The target is an ASCH domain-containing protein from Thermodesulfobacteriota.

Target sequence: MARIPLEKALNWALSQAPQLKEGDCLDLLCKKRNRLVRIVKLKKGYRLEERGFFKEDHQAAELKELAKVLARLIAREFPRSHMLWAFKRRA

Starting nanobody, numbered sequentially along the chain: QVQLQESGGGLVQPGGSLRLSCAASGSTSSILIMGWYRQAPGKQRELVAAILNDGITNYADSVKGRFTISRDNAKNTVYLQMNSLKPEDTAVYYCTALSMPDWRDYWGQGTQVTVSS

Predicted starting complex, target first:
């Protein structure tokens, strides 16, 4: 678990997500930890869990779609953040 | 805009090697992801390998240890070294890129790789 600059969150997640085993996830949280974007590795593709200003689930079939969806969620949930908590969770 | 030109496909025996190249031209500074997808007859297109703009690489499990993606920044060219090829690697291989902040997908025309004795 580490704090990373907001501008590095997308690349960090894209570098880690394909390495996850099914059911593992990556978490991005704001400083107060009350807003979360979670990427869950599926058998094929990914589920994104948004729990902050919005409470919605999203899907991405592969890495490029993951990049598009995740970039939108980072912007939407962390609009004033400079640093995020970033960590990998095992199921 | 980005244009992608693949080369290097062909017919090879099991256990053999091929090296694919993908030259990118145009507005290449905007590219977040470059990589290779493949599609075999009757199967869905799948990620093979990707390289991010910060140099981090990713591979499908089925090719780890056998395939290596690399980038020559001076030439804006991405390579896929494919070693220990198997018949199940037979597919059309597509170079691809994703640009930001416009989130546009770019695809090459595909190059056939056939692994057969």
């Amino acid at each position: 678990m580490a704090r990373i600059p907001l501008e590095k969150a997308l690349n960090w997640a894209l570098s880690q997500a394909p390495q996850l085993k099914e059911g593992d996830c990556l978490d991005l949280l704001c400083k107060k930890r009350n807003r979360l974007v979670r990427i869950v590795k599926l058998k094929k593709g990914y589920r994104l869990e948004e729990r902050g200003f919005f409470k919605e689930d999203h899907q991405a079939a592969e890495l490029k779609e993951l990049a598009k969806v995740l970039a939108r969620l980072i912007a939407r949930e962390f609009p004033r953040s400079h640093m995020l908590w970033a960590f990998k969770r095992r199921a | 805009q980005v244009q992608l030109q693949e080369s290097g496909g062909g017919l090879v025996q099991p256990g053999g090697s091929l090296r694919l190249s993908c030259a990118a031209s145009g507005s290449t500074s905007s590219i977040l992801i470059m990589g290779w997808y493949r599609q075999a007859p009757g199967k869905q297109r799948e990620l093979v390998a990707a390289i991010l703009n910060d140099g981090i690489t990713n591979y499908a499990d089925s090719v780890k240890g056998r395939f290596t993606i690399s980038r020559d920044n001076a030439k804006n060219t991405v390579y896929l070294q494919m070693n220990s090829l198997k018949p199940e690697d037979t597919a059309v291989y597509y170079c691809t890129a994703l640009s930001m902040p416009d989130w546009r997908d770019y695809w090459g025309q595909g190059t056939q790789v056939t692994v057969s004795s």

None of these binders has been made or assayed, so every structure and binding effect is a prediction.

## Mutant 1

Asp54Pro in CDR2 and Trp103Tyr in CDR3 greatly reduce predicted binding relative to the starting nanobody, which remains the template, the best design so far. Proline cannot make Asp54's hydrogen bond to target Asn11, and CDR2 also loses its bonds from Asn53 to target Asn11 and from Asn58 to target Gln19. Trp103 lies across target Ala67, Lys68 and Ala71, whereas the smaller tyrosine keeps only Ala71 and adds Leu10. Either mutation could be responsible.

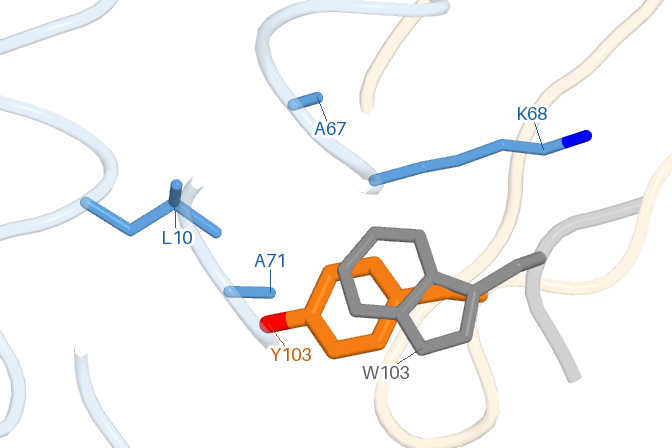
Trp103Tyr beside target Leu10, Ala67, Lys68 and Ala71, with the old side chain gray, the new one orange and target residues blue. Each close-up shows one of several predicted models, with close polar atoms joined by dashes; the text goes by what most predictions agree on, which may be fewer bonds.

## Mutant 2

Leu52His, Trp103Asp and Asp105Trp bring a large predicted loss, and the model finds no reliable binding mode. In the template, CDR2's Leu52 rests against target Leu14 and Ser15, and CDR3's Asp105 forms salt bridges with target Lys64 and Lys68. The mutations make two hydrophobic contact residues polar and remove the acid between the lysines, probably mismatching all three sites.

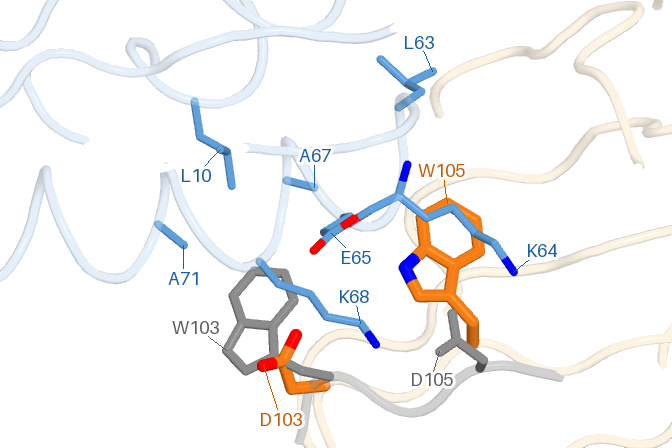
Trp103Asp and Asp105Trp, overlaid on the template's pose, near target Lys64, Ala67, Lys68 and Ala71.

## Mutant 3

With Thr57Ser, Ala97Trp and Trp103Asn, the nanobody ranks lower. Thr57 in CDR2 only grazes target Gln19, and serine makes no lasting contact. Position 97 in CDR3 merely brushes target Lys64 before and after. Asn103 retains target Lys68 but gives up Ala67 and Ala71, suggesting that a small amide covers this nonpolar patch poorly.

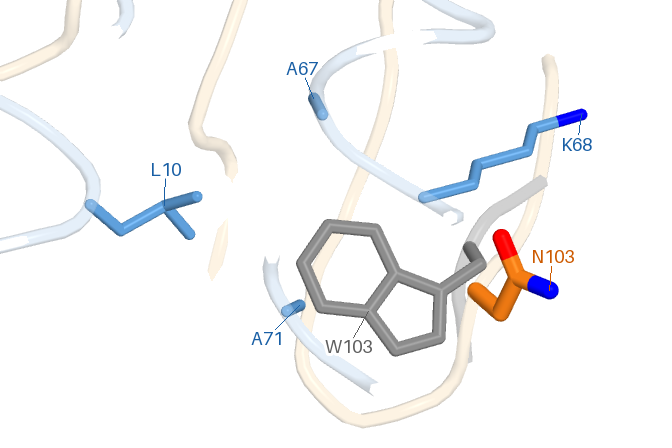
Trp103Asn with target Leu10, Ala67, Lys68 and Ala71.

## Mutant 4

Leu32Ile in CDR1 and Leu98Tyr in CDR3 are predicted to impair binding severely, leaving the placement uncertain. The template's Leu32 lightly touches target Leu10, Asn11, Leu14 and Ala67, while its Leu98 lies against target Lys64. Branching nearer the backbone at 32, or a bulky ring at 98, may spoil the fit.

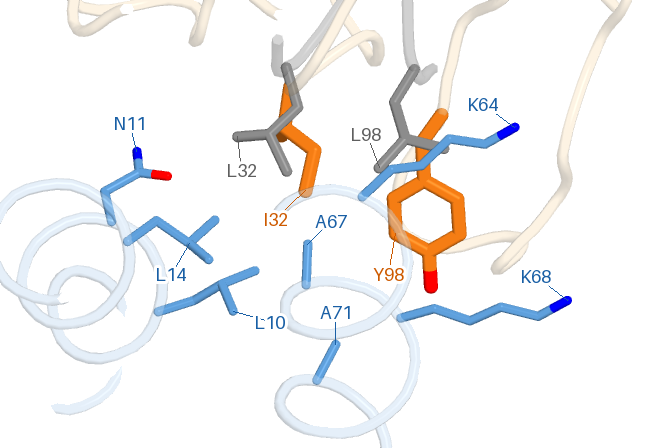
Leu98Tyr and Leu32Ile among target Leu10, Asn11, Leu14, Lys64 and Ala67.

## Mutant 5

Ile56Val and Asn58Asp, both in CDR2, improve predicted binding, and this mutant becomes the template. Valine keeps isoleucine's contact with target Ser15, and Asp58 still sits against target Pro18, though without the hydrogen bond to Gln19. Binder Asp54 switches its hydrogen bond from target Asn11 to Ser15, Trp103 reaches target Leu10, and framework Tyr37 takes over from Trp107 against target Lys64. The gain may come from this subtle resettling, and neither mutation can be credited alone.

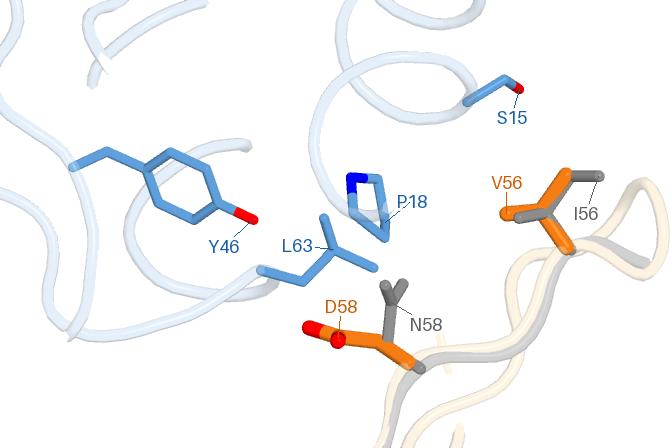
Asn58Asp and Ile56Val near target Ser15, Pro18 and Leu63, with the old binder overlaid on the new pose.

## Mutant 6

The combination of Asp54Pro, Asp58Tyr and Ala97Gly is far inferior by the score. Pro54 loses the hydrogen bond to target Ser15, Tyr58 leaves target Pro18, and Gly97 stays marginal beside target Lys64. As in mutant 1, proline at 54 coincides with loss of the bond from binder Asn53 to target Asn11, so it may distort the loop.

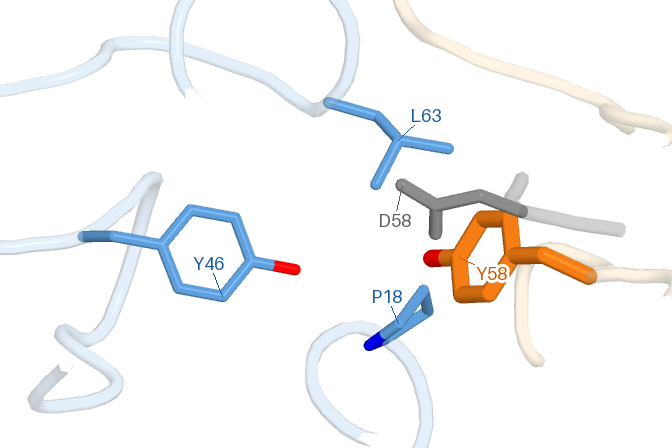
Asp58Tyr with target Pro18, Tyr46 and Leu63.

## Mutant 7

Leu32Val and the reversion Val56Ile give a large predicted loss. Ile56 still contacts target Ser15, but the shorter Val32 no longer reaches the target, and binder Asn53 again loses target Asn11. Leucine's light contacts may help seat the neighboring loop, although these small changes do not fully explain so steep a drop.

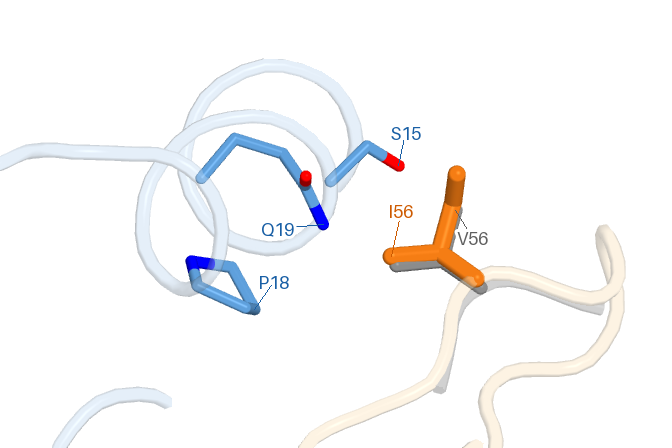
Val56Ile beside target Ser15, Pro18 and Gln19.

## Mutant 8

Leu32Tyr, Leu98Asp and Trp103Asn rank much lower, with no dependable pose. The template's Leu98 lies against target Lys64 and Lys68, so an acid might seem suitable. Lysine also has a long hydrocarbon stem, however, which leucine probably covers better. The accompanying ring at 32 and loss of tryptophan prevent a firm attribution.

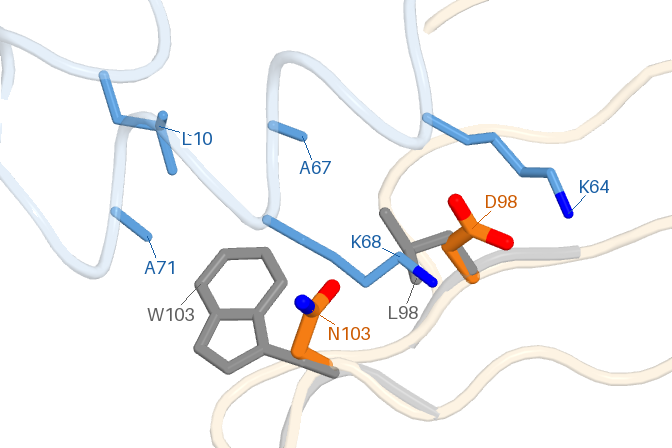
Trp103Asn and Leu98Asp, overlaid on the template's pose, near target Leu10, Lys64, Ala67, Lys68 and Ala71.

## Mutant 9

After Asp54Ala, Asp58Gly and Leu98Trp, predicted binding is sharply reduced and the complex cannot be modelled with confidence. The first two mutations strip away the side chains that meet target Ser15 and Pro18. Tryptophan at 98 is hydrophobic, but may be too large for leucine's place against the target lysines.

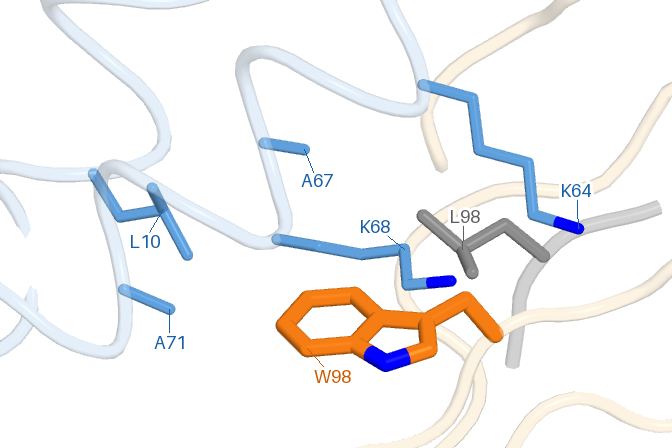
Leu98Trp with target Leu10, Lys64, Ala67, Lys68 and Ala71.

## Mutant 10

Met34Asp, Asp54Asn and Asp58His are inferior by the score, and the nanobody shifts on the target. Position 34 in CDR1, previously without a stable contact, now forms a salt bridge with target Lys55. Asn54 trades target Ser15 for a faint touch on target Lys32 and Asn34, while His58 meets target Phe53 instead of Pro18. These new contacts apparently fail to offset the losses, which include binder packing on target Leu10, Glu62 and Lys64.

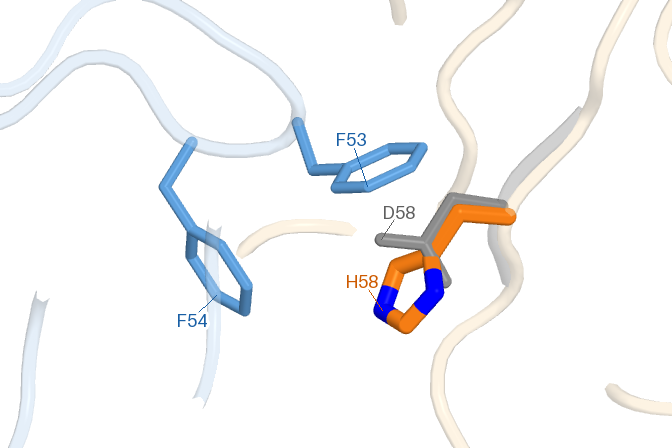
Asp58His near target Phe53 and Phe54, with the old binder overlaid on the new pose.

## Mutant 11

Leu52Lys with Leu98Glu is predicted to impair binding heavily, and no credible pose emerges. The template's Leu52 fits against target Leu14, Ser15 and Leu63, a largely nonpolar patch where burying a charge is probably costly. Glu98, like aspartate before it, offers the target lysines an opposite charge but less hydrophobic surface.

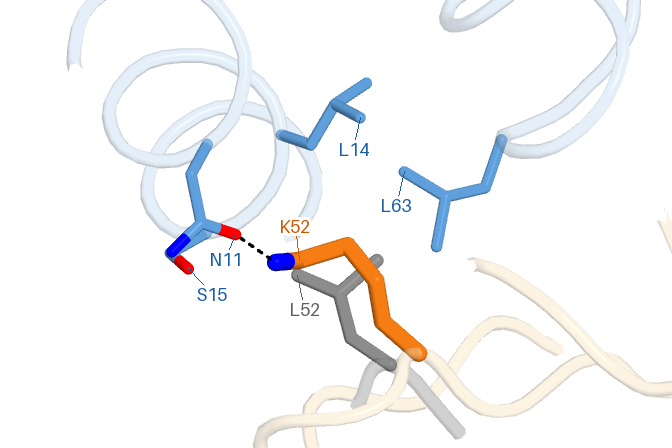
Leu52Lys among target Asn11, Leu14, Ser15 and Leu63.

## Mutant 12

Leu32Phe and Leu52Phe produce a large predicted loss, with the binding mode unresolved. Both positions stay hydrophobic, and both face target Leu14 in the template. Two rigid rings may crowd that surface, suggesting that shape matters as well as hydrophobicity.

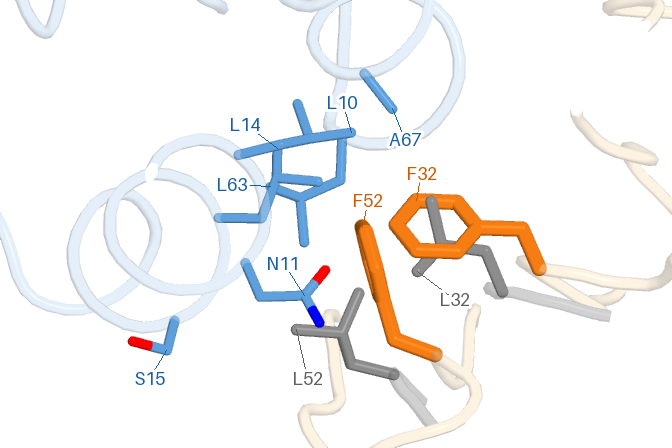
Leu52Phe and Leu32Phe around target Leu10, Asn11, Leu14, Ser15 and Leu63.

## Mutant 13

With Leu52Val and Asp58Ile, the design ranks far lower and has no trustworthy placement. Valine may be too short to span target Leu14, Ser15 and Leu63. Isoleucine puts a branched hydrocarbon where a small polar residue meets target Pro18, and its share of the loss is unknown.

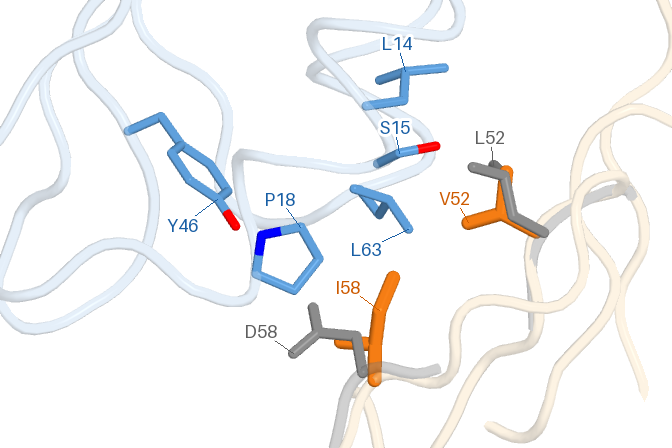
Asp58Ile and Leu52Val, overlaid on the template's pose, near target Leu14, Ser15, Pro18 and Leu63.

## Mutant 14

Met34Asn in CDR1, with Ser99Asn and Pro101Leu in CDR3, yields a predicted gain, and all three are carried into the new template. None of these positions contacts the target consistently, before or after. Elsewhere, binder Leu32 settles against target Leu14, Tyr37 gains a hydrogen bond to target Lys64, and Asp105 packs against that lysine. Binder Thr96 lets go of target Lys64, and Tyr37 stops packing on target Glu62. An indirect effect on loop shape is plausible, but the contacts do not reveal which mutation matters.

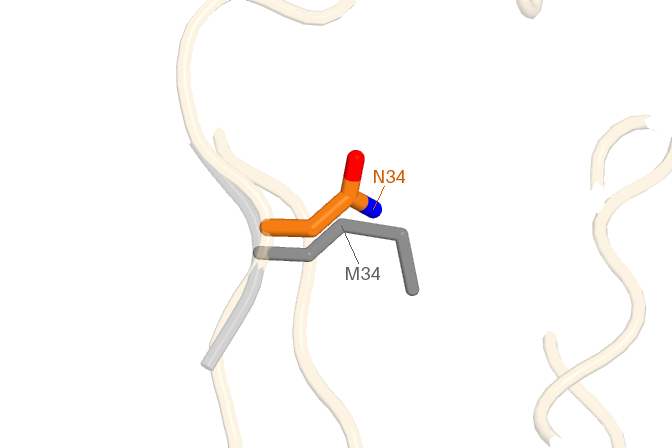
Met34Asn, with no target residue close enough to be drawn.

## Mutant 15

Ile33Phe in CDR1 and Leu52Ser reduce predicted binding. Ile33 touches target Leu63, whereas phenylalanine spreads across Leu14, Leu63, Lys64 and Ala67. Ser52 loses leucine's contacts, while binder Asp54 returns from target Ser15 to Asn11 and Asp58 moves from target Pro18 to Leu63. The ring may partly fill the space left by leucine, which would explain why a pose survives here, unlike with the other mutations at 52.

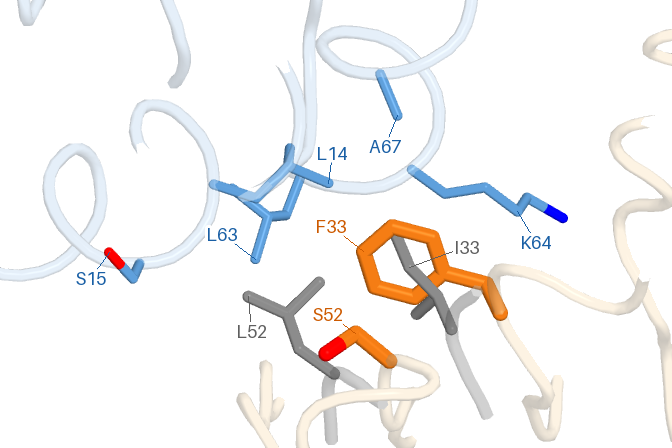
Ile33Phe and Leu52Ser with target Leu14, Ser15, Leu63, Lys64 and Ala67.

## Mutant 16

Leu98Met and Asp105Ser greatly reduce predicted binding, and the model cannot place the nanobody reliably. Both template residues engage target Lys64 and Lys68. Methionine is a fairly conservative replacement, but serine cannot form salt bridges, making the lost charge the likelier cause, though unproven.

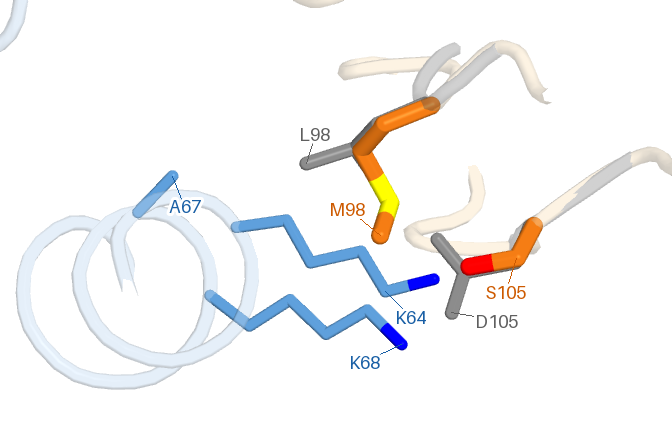
Leu98Met and Asp105Ser, overlaid on the template's pose, near target Lys64, Ala67 and Lys68.

## What the predictions favor

The best design is mutant 14, which has a confidently modelled interface and ranks above the start. It carries Met34Asn, Ile56Val, Asn58Asp, Ser99Asn and Pro101Leu.

Final sequence: QVQLQESGGGLVQPGGSLRLSCAASGSTSSILINGWYRQAPGKQRELVAAILNDGVTDYADSVKGRFTISRDNAKNTVYLQMNSLKPEDTAVYYCTALNMLDWRDYWGQGTQVTVSS

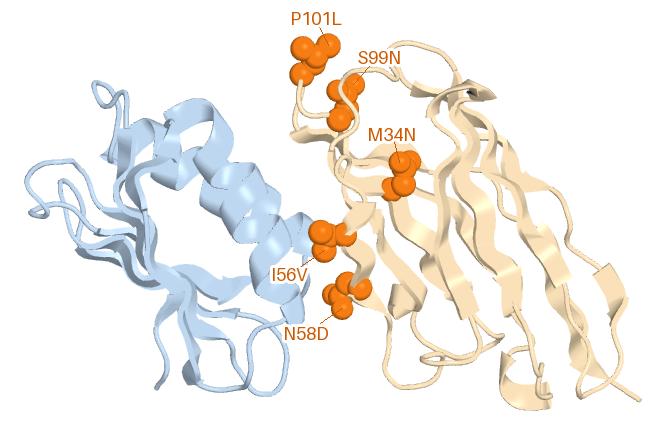
The final complex, with the target pale blue, the binder pale orange and side chains that differ from the start shown as orange spheres.

The predictions favor a binder that covers two helical stretches of the target. Around target Leu14 and Leu63, they prefer medium aliphatic side chains: binder Leu32, Ile33 and Leu52. Along target Asn11, Ser15 and Pro18, they favor compact CDR2 residues, with Asn53 and Asp54 supplying hydrogen bonds and Val56 and Asp58 packing.

Target Lys64 and Lys68 appear to need both hydrophobic cover and a countercharge, provided by binder Leu98 and Asp105. Binder Tyr37 adds hydrogen bonds to target Glu62 and Lys64, and Trp103 gives broad aromatic cover over target Leu10, Ala67, Lys68 and Ala71.

The changes to avoid are proline at binder position 54, smaller residues at 103, loss of the acid at 105, and replacement of the leucines at 32, 52 and 98, even with other hydrophobic residues. Because mutations always come in groups here, these preferences are inferred from recurring patterns. Both predicted gains leave those residues intact and come from modest changes in CDR2 or from positions outside the contact surface.